Researcher: The target is the OCT domain of the GTPase Obg from Acetivibrio thermocellus: YTAVEEEPFNIRKENGVFVVEGSWVQRLVRSVNFDNYESLQYFQRAIRRKGIVDALESMGINEGDTVRMYDLEFEYFR

The starting antibody Fv is: VH: QVQLVQSGAEVKKPGASVKVSCKAFGYFSKKNQFHWVRQAPGQGLEWVGWIRFADGKTNYAQKFQGRVTMTRDTSISTAYMELSRLRSDDTAVYYCARVTIMIYGLDIWGQGTMVTVSS VL: DIQMTQSPSSVSASVGDRVTIACRASESVGGGVNWYQQRPGKAPQLLIYAASTLLSGVPSRFSGSGSGTDFTLTINSLQPEDFATYYCQQVYSSRWTFGGGTKLEIK

In silico complex, binder last:
Amino acid sequence: YTAVEEEPFNIRKENGVFVVEGSWVQRLVRSVNFDNYESLQYFQRAIRRKGIVDALESMGINEGDTVRMYDLEFEYFR
Amino acid sequence: QVQLVQSGAEVKKPGASVKVSCKAFGYFSKKNQFHWVRQAPGQGLEWVGWIRFADGKTNYAQKFQGRVTMTRDTSISTAYMELSRLRSDDTAVYYCARVTIMIYGLDIWGQGTMVTVSS
Amino acid sequence: DIQMTQSPSSVSASVGDRVTIACRASESVGGGVNWYQQRPGKAPQLLIYAASTLLSGVPSRFSGSGSGTDFTLTINSLQPEDFATYYCQQVYSSRWTFGGGTKLEIK
């Protein structure tokens, strides 16, 4: 039995960048088609449902700060 | 902070080609798309298409299929748009702009490049 | 391609007025509509994305609403700096399209 809903993620701050890691995060980034509106909406909902957005906010992230998930970097906005 | 700086104004004859450049300064993901939007004098915005920086994948508006070519040079962080077989109604300001995945909108724009097609 | 029909094409208003601009898509675009402001001689600037979310730094007097085919941009208490042309844009389909624009002029 694999408890997928229990997979952890980790966030650290490195040189002003919020770095999000974990096997679930890596799979998500690999699976999302960022050229497609619905796939991108899925990505945004997935990171909120997983608690990644809440965790970033609890660490004091501001709008415009950089988030990195493996080969994906983007600016944080609500 | 990302900034987009475009090449200077161009004057061309009908039937010629033009190649506009857009250099990006600052860091951002290669998964992002660079878009081109044009605006004829006194007219609205018209989407031309995009290029993805990482692999050069493109997607063009139907109106420009067969006349537009978008390329990029990753070593100098520069995207290009080339429009061929120019007509007088291609006279416009050509903008480059980028997309971010949290926004999925054109949040950073270049200054625009005026292309004038006249005999 | 999805057509975006914007109305009115122009509007004349006074400082302090409430202005509403409509945008209708030829088929459903979900919430995939953005709004841009363009001041004369300047590049467009993004105001609202995902139909209703204000970009950081955009004044709270701007708001967006709608889903599916009918969308609105509202400016409450119009300010002198708001005189510009406004464009809606759908980003739902693989080929993006802009509305025809709405020019906002001071009365």

What does the site look like?

Modeller: All structures and outcomes here are computed, with no measurements behind them. Numbering is sequential along each chain; antibody residues are marked VH or VL, and the rest are the target's. CDR-H3 lies against a hydrophobic patch including L40, F74 and F77. Acidic residues border it: VH R52 and VH K57 pair with D35, and VH R98 with E75. CDR-L3 meets helical Y37 and E38.

Researcher: Take VH M102E/I103L/Y104F with VL Y92L. In CDR-H3, VH M102 touches F74, Y76 and F77, VH I103 touches F77, and VH Y104 meets Y37, L40 and the D35 backbone. VL Y92 contacts Y37 and E38. Is the target predicted to be held more firmly?

Modeller: No, less firmly, so the starting design remains the parent. VH E102 loses F74 and Y76, and neighbouring VH I101 also sheds contacts. A charge among aromatic rings is a plausible cause, though this candidate doesn't isolate it.

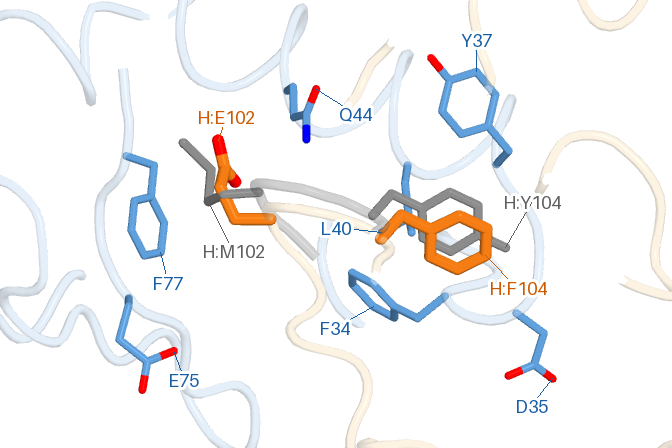
VH Y104F and VH M102E, with old side chains gray and new ones orange, near target D35, Y37, Q44 and F77 in blue. Dashes in these pictures mark polar contacts in a single prediction; the text follows the consensus of the predictions, so the two can differ.

Researcher: Now VH F28T/Y104F with VL Y92L, where VH F28 in CDR-H1 has no stable contact. Does this candidate bind less well in the model?

Modeller: No, about as well, and the parent stays. VH F104 loses the hydrogen bond to D35 but still covers Y37 and L40, while VL L92 touches only E38. Both tyrosine hydroxyls appear dispensable.

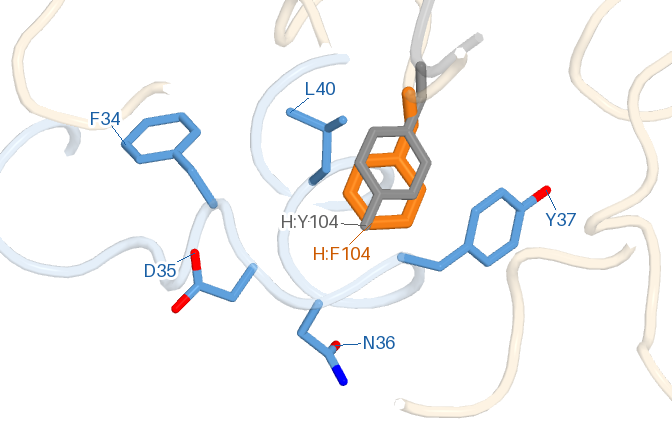
VH Y104F beside target D35, N36, Y37 and L40.

Researcher: Say whether VH Y104N alone, replacing the ring against Y37 and L40, hurts or helps predicted binding.

Modeller: It hurts and is dropped. Asparagine keeps L40 but loses Y37 and the bond to D35. Since phenylalanine also lacks that bond, the missing ring probably matters more.

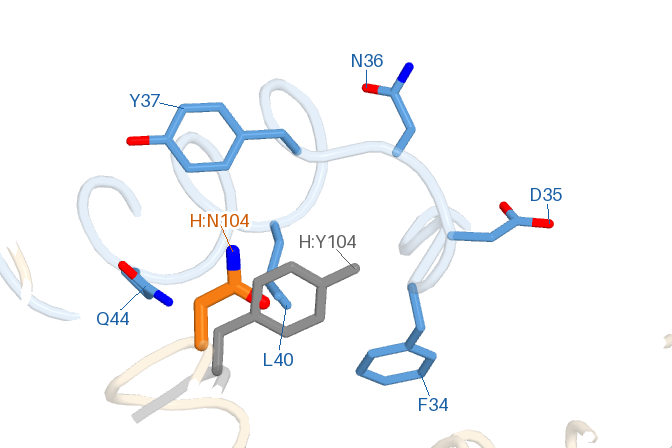
VH Y104N near target D35, Y37 and L40.

Researcher: VL S56 in CDR-L2 hydrogen-bonds to E63 and touches F77. Does VL S56K reduce the computed affinity?

Modeller: No, it leaves it about as is, and isn't kept. Lysine touches the same residues and bonds to the E63 backbone, but forms no salt bridge.

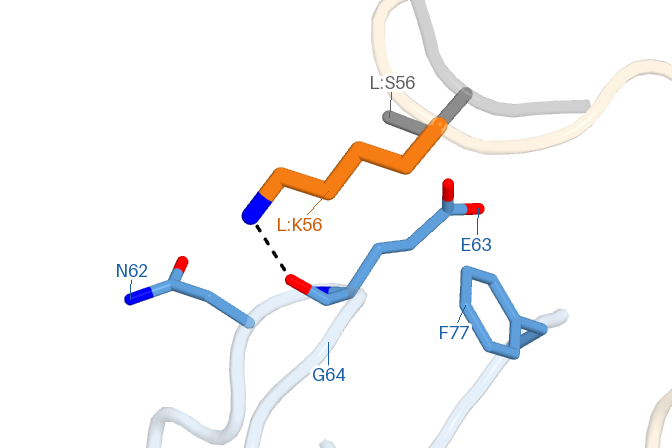
VL S56K beside target E63 and F77.

Researcher: VH M102 lies against F74, Y76 and F77, with its backbone bonded to Q44. I'm curious whether VH M102W leaves the target bound more firmly.

Modeller: Yes, more firmly by prediction, and this becomes the parent. Tryptophan keeps those contacts, adds packing against Q44 and I47, and hydrogen-bonds to the F77 backbone. The large indole seems to fill the space between helix and strand while offering an NH donor.

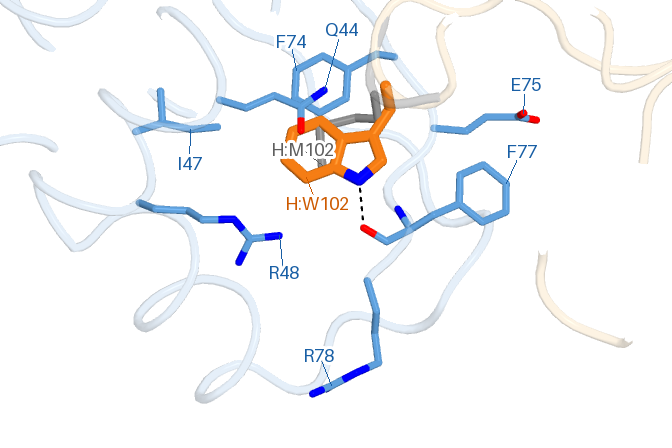
VH M102W among target Q44, I47, F74 and F77.

Researcher: Consider VH R98H/I101L/W102Q with VL G31M. Besides the tryptophan, this replaces VH R98, paired with E75; VH I101, against F34, L40, L72 and F74; and VL G31 in CDR-L1, whose backbone bonds to Y37. Is it expected to bind less well?

Modeller: Yes, far less well, so it is discarded. The E75 salt bridge disappears, VH L101 loses L72 and F74, VH Q102 loses I47, Y76 and F77, and VL M31 only grazes Y37. Any of these losses could contribute.

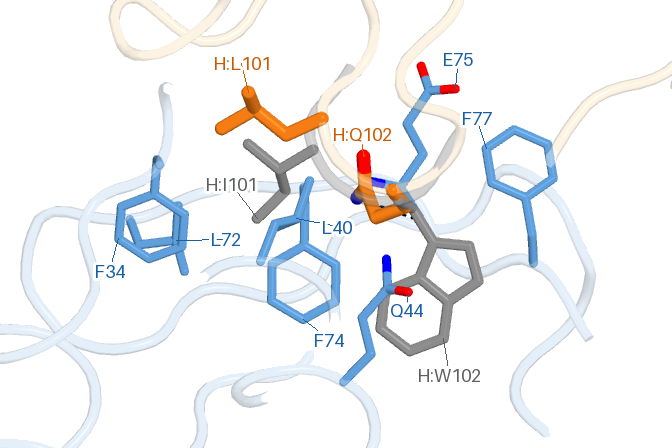
VH I101L/W102Q near target F34, L40, Q44, F74 and F77.

Researcher: VH K31 in CDR-H1 pairs with D71 and touches L72, VH I103 touches F77, and VH Y104 meets D35, Y37 and L40. Does VH K31S/I103L/Y104F hurt or help?

Modeller: It helps predicted binding, and all three carry forward. VH S31 bonds to the E73 backbone, VH L103 keeps F77, and VH F104 covers N36, Y37 and L40. VH N32 and VH T100 gain bonds to E75. A closer fit along the strand may explain it, but no single substitution can take the credit.

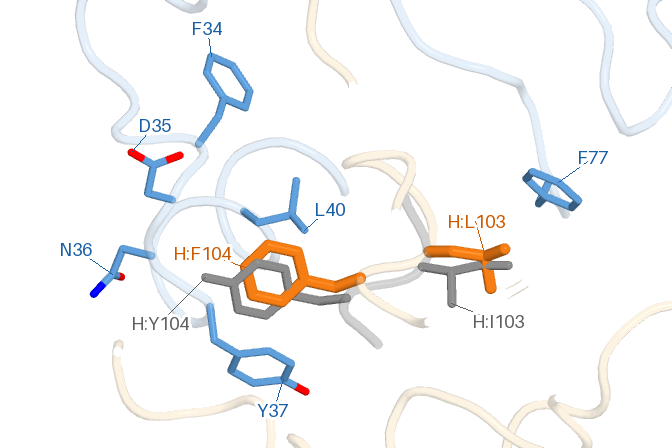
VH I103L/Y104F beside target N36, Y37, L40 and F77.

Researcher: VH S29 in CDR-H1 touches E73 and bonds to E75, VL G31 bonds to Y37, and VL L55 in CDR-L2 touches F77. Does VH S29N with VL G31D/L55Y reduce the modelled affinity?

Modeller: No, it is roughly unchanged, and the parent stands. VH N29 adds a bond to the E73 backbone, VL D31 adds bonds to Y37 and Q41, and VL Y55 keeps F77. Other bonds to E75 are lost, perhaps offsetting these.

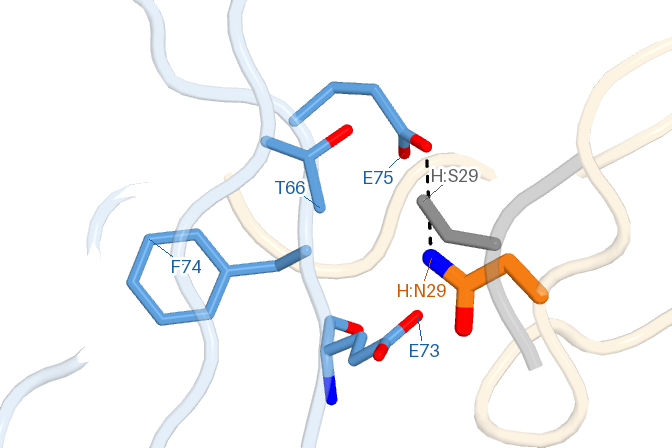
VH S29N near target E73 and E75.

Researcher: What about VH S29N with VL G30K/G31D? VL G30 has no lasting contact. I'd like to know whether the predicted hold is firmer.

Modeller: No, about as firm, so nothing is kept. VL K30 forms a salt bridge with E38 and VL D31 again bonds to Y37 and Q41, while VL G32 loses its bond to Y37. VH N29 matches serine's contacts. Extra polar contacts may barely repay the cost of displacing water.

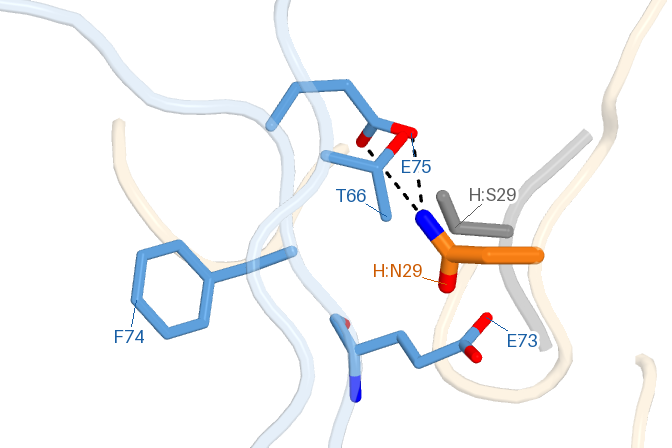
VH S29N with target T66, E73, F74 and E75.

Researcher: VH S29 and VH N32 both bond to E75, and VH W102 spans Q44, I47, F74 and F77. Does VH S29N/N32Y/W102M bind less well than the parent?

Modeller: Yes, less well in the prediction, and it is set aside. VH N29 bonds to the E73 backbone and VH Y32 reaches F74 and the E75 backbone, but VH M102 lacks I47 and F77. That fits the earlier preference for tryptophan, although the other substitutions may contribute.

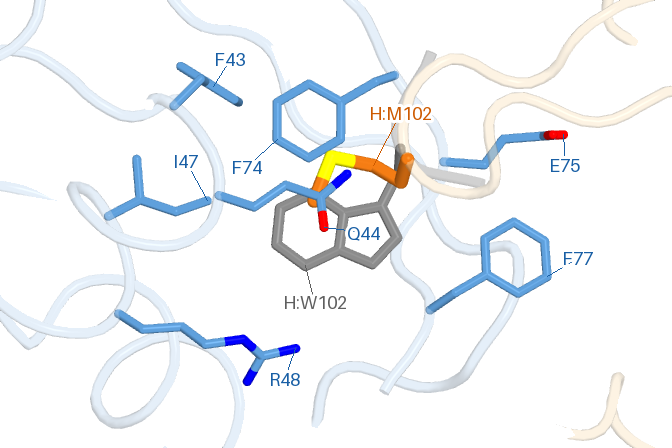
VH W102M among target F43, Q44, I47, F74 and F77.

Researcher: VH W102E with VL G31D/Y92K replaces that tryptophan, the glycine bonded to Y37, and the tyrosine against Y37 and E38. Tell me whether it hurts or helps.

Modeller: It greatly hurts predicted binding, and the parent stays. VL K92 pairs with E38 but loses Y37, VL D31 makes its usual bonds, and VH E102 loses its packing against Q44 and I47. The added polar contacts probably cannot compensate for a carboxylate in the hydrophobic patch.

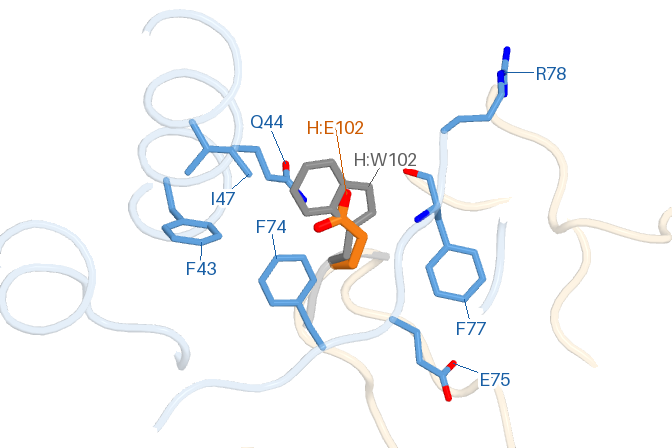
VH W102E near target Q44, I47, F74 and F77.

Researcher: Take VH F34M/T100S with VL G30K/G31D. VH T100 in CDR-H3 bonds to E75 and touches F77, and VL G31 bonds to Y37; VH F34 in CDR-H1 and VL G30 lack stable contacts. Does this reduce the computed affinity?

Modeller: No, it raises it, giving a new parent. VL K30 pairs with E38, and VL D31 engages Y37 and Q41. VH M34 has no stable contact, and VH S100 merely brushes F77. The same VL pair brings no gain alongside VH S29N, so the contacts alone don't explain this.

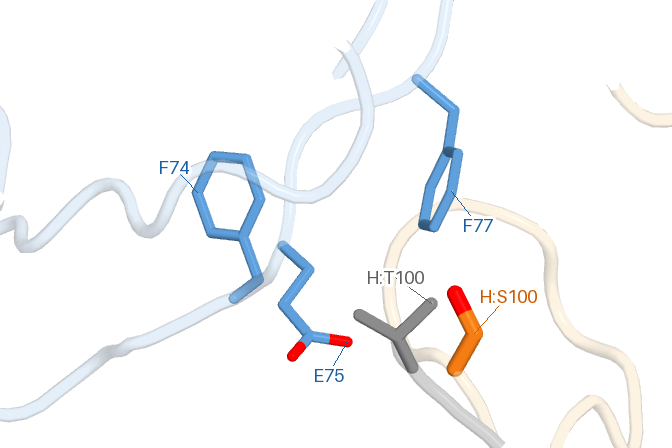
VH T100S beside target F74, E75 and F77.

Researcher: VH R52 in CDR-H2 forms a salt bridge with D35. I wonder whether VH R52H holds the target more firmly.

Modeller: No, about as firmly in the model, so arginine stays. Histidine hydrogen-bonds to D35, and VH K57 loses its salt bridge too. A polar partner may be enough here.

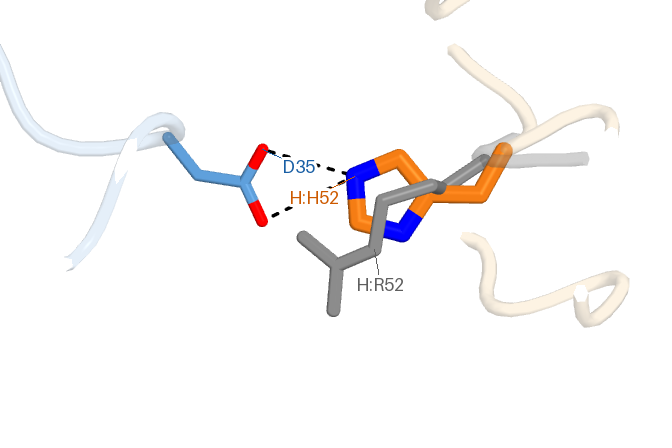
VH R52H next to target D35.

Researcher: VH N32 now has no persistent contact, nor does VH V99 in CDR-H3, while VL Y92 touches Y37 and bonds to E38. Does VH N32Q/V99L with VL Y92L bind less well?

Modeller: No, it is predicted to bind better and becomes the parent. Neither new VH residue gains a stable contact, and VL L92 only rests against E38. The contacts offer no explanation; an effect on loop shape is possible.

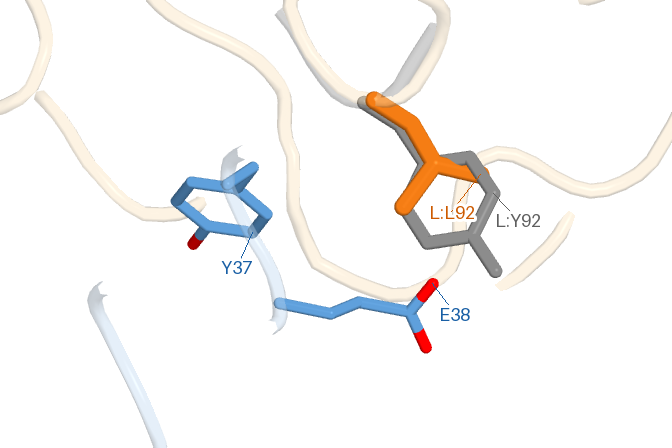
VL Y92L beside target Y37 and E38.

Researcher: VH S31 bonds to the E73 backbone, VH S100 brushes F77, and VH W102 fills the aromatic patch. Say whether VH S31R/S100A/W102E hurts or helps.

Modeller: It hurts modelled binding severely and is dropped. VH R31 pairs with D71, but VH A100 has no stable contact, VH E102 loses I47 and Y76, and VH R98 loses its bridge to E75. Every candidate with VH E102 fares worse, which implicates it, although it never appears alone.

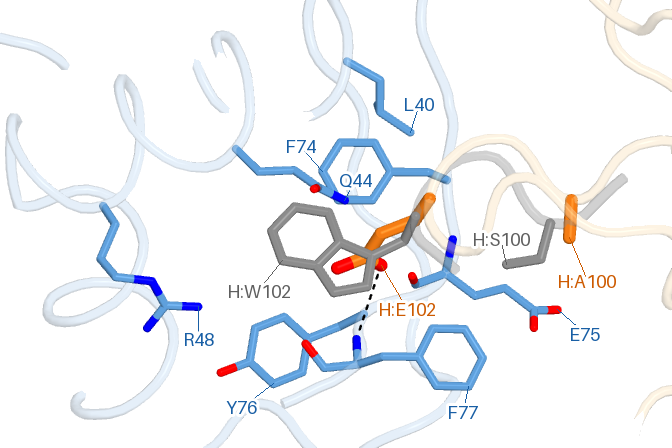
VH S100A/W102E near target Q44, F74, E75, Y76 and F77.

Researcher: Which design is best overall?

Modeller: The one carrying VH K31S/N32Q/F34M/V99L/T100S/M102W/I103L/Y104F and VL G30K/G31D/Y92L. It is predicted to bind far better than the start, with a confidently modelled interface: VH: QVQLVQSGAEVKKPGASVKVSCKAFGYFSKSQQMHWVRQAPGQGLEWVGWIRFADGKTNYAQKFQGRVTMTRDTSISTAYMELSRLRSDDTAVYYCARLSIWLFGLDIWGQGTMVTVSS VL: DIQMTQSPSSVSASVGDRVTIACRASESVKDGVNWYQQRPGKAPQLLIYAASTLLSGVPSRFSGSGSGTDFTLTINSLQPEDFATYYCQQVLSSRWTFGGGTKLEIK

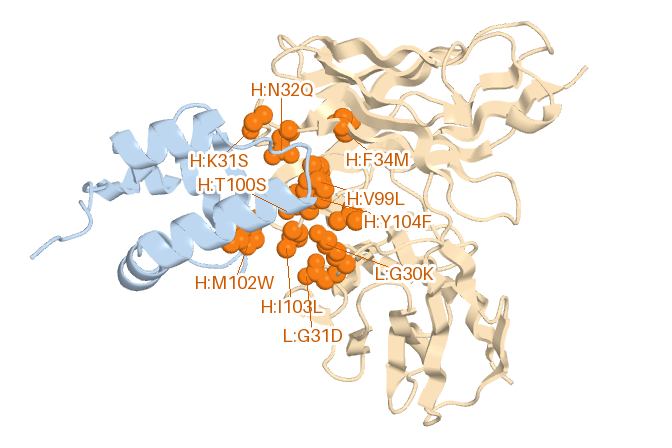
The final complex, with the target pale blue, the binder pale orange and side chains that differ from the start as orange spheres.

Researcher: What does this target want from a binder?

Modeller: The predictions favor a hydrophobic CDR-H3. The clearest preference is tryptophan at VH 102, spanning Q44, I47, F74, Y76 and F77. They also favor an aromatic ring at VH 104 against Y37 and L40, with the hydroxyl optional. VH I101 and an aliphatic residue at VH 103 complete that core.

Around it, the best design offers polar partners: VH S31 for the E73 backbone, VH R98 for E75, VH R52 for D35, VL K30 for E38, and VL D31 for Y37 and Q41. Their individual worth is uncertain, and histidine serves about as well at VH 52. The predictions argue against glutamate or glutamine at VH 102, a small polar residue at VH 104, and trading core packing for salt bridges at the rim.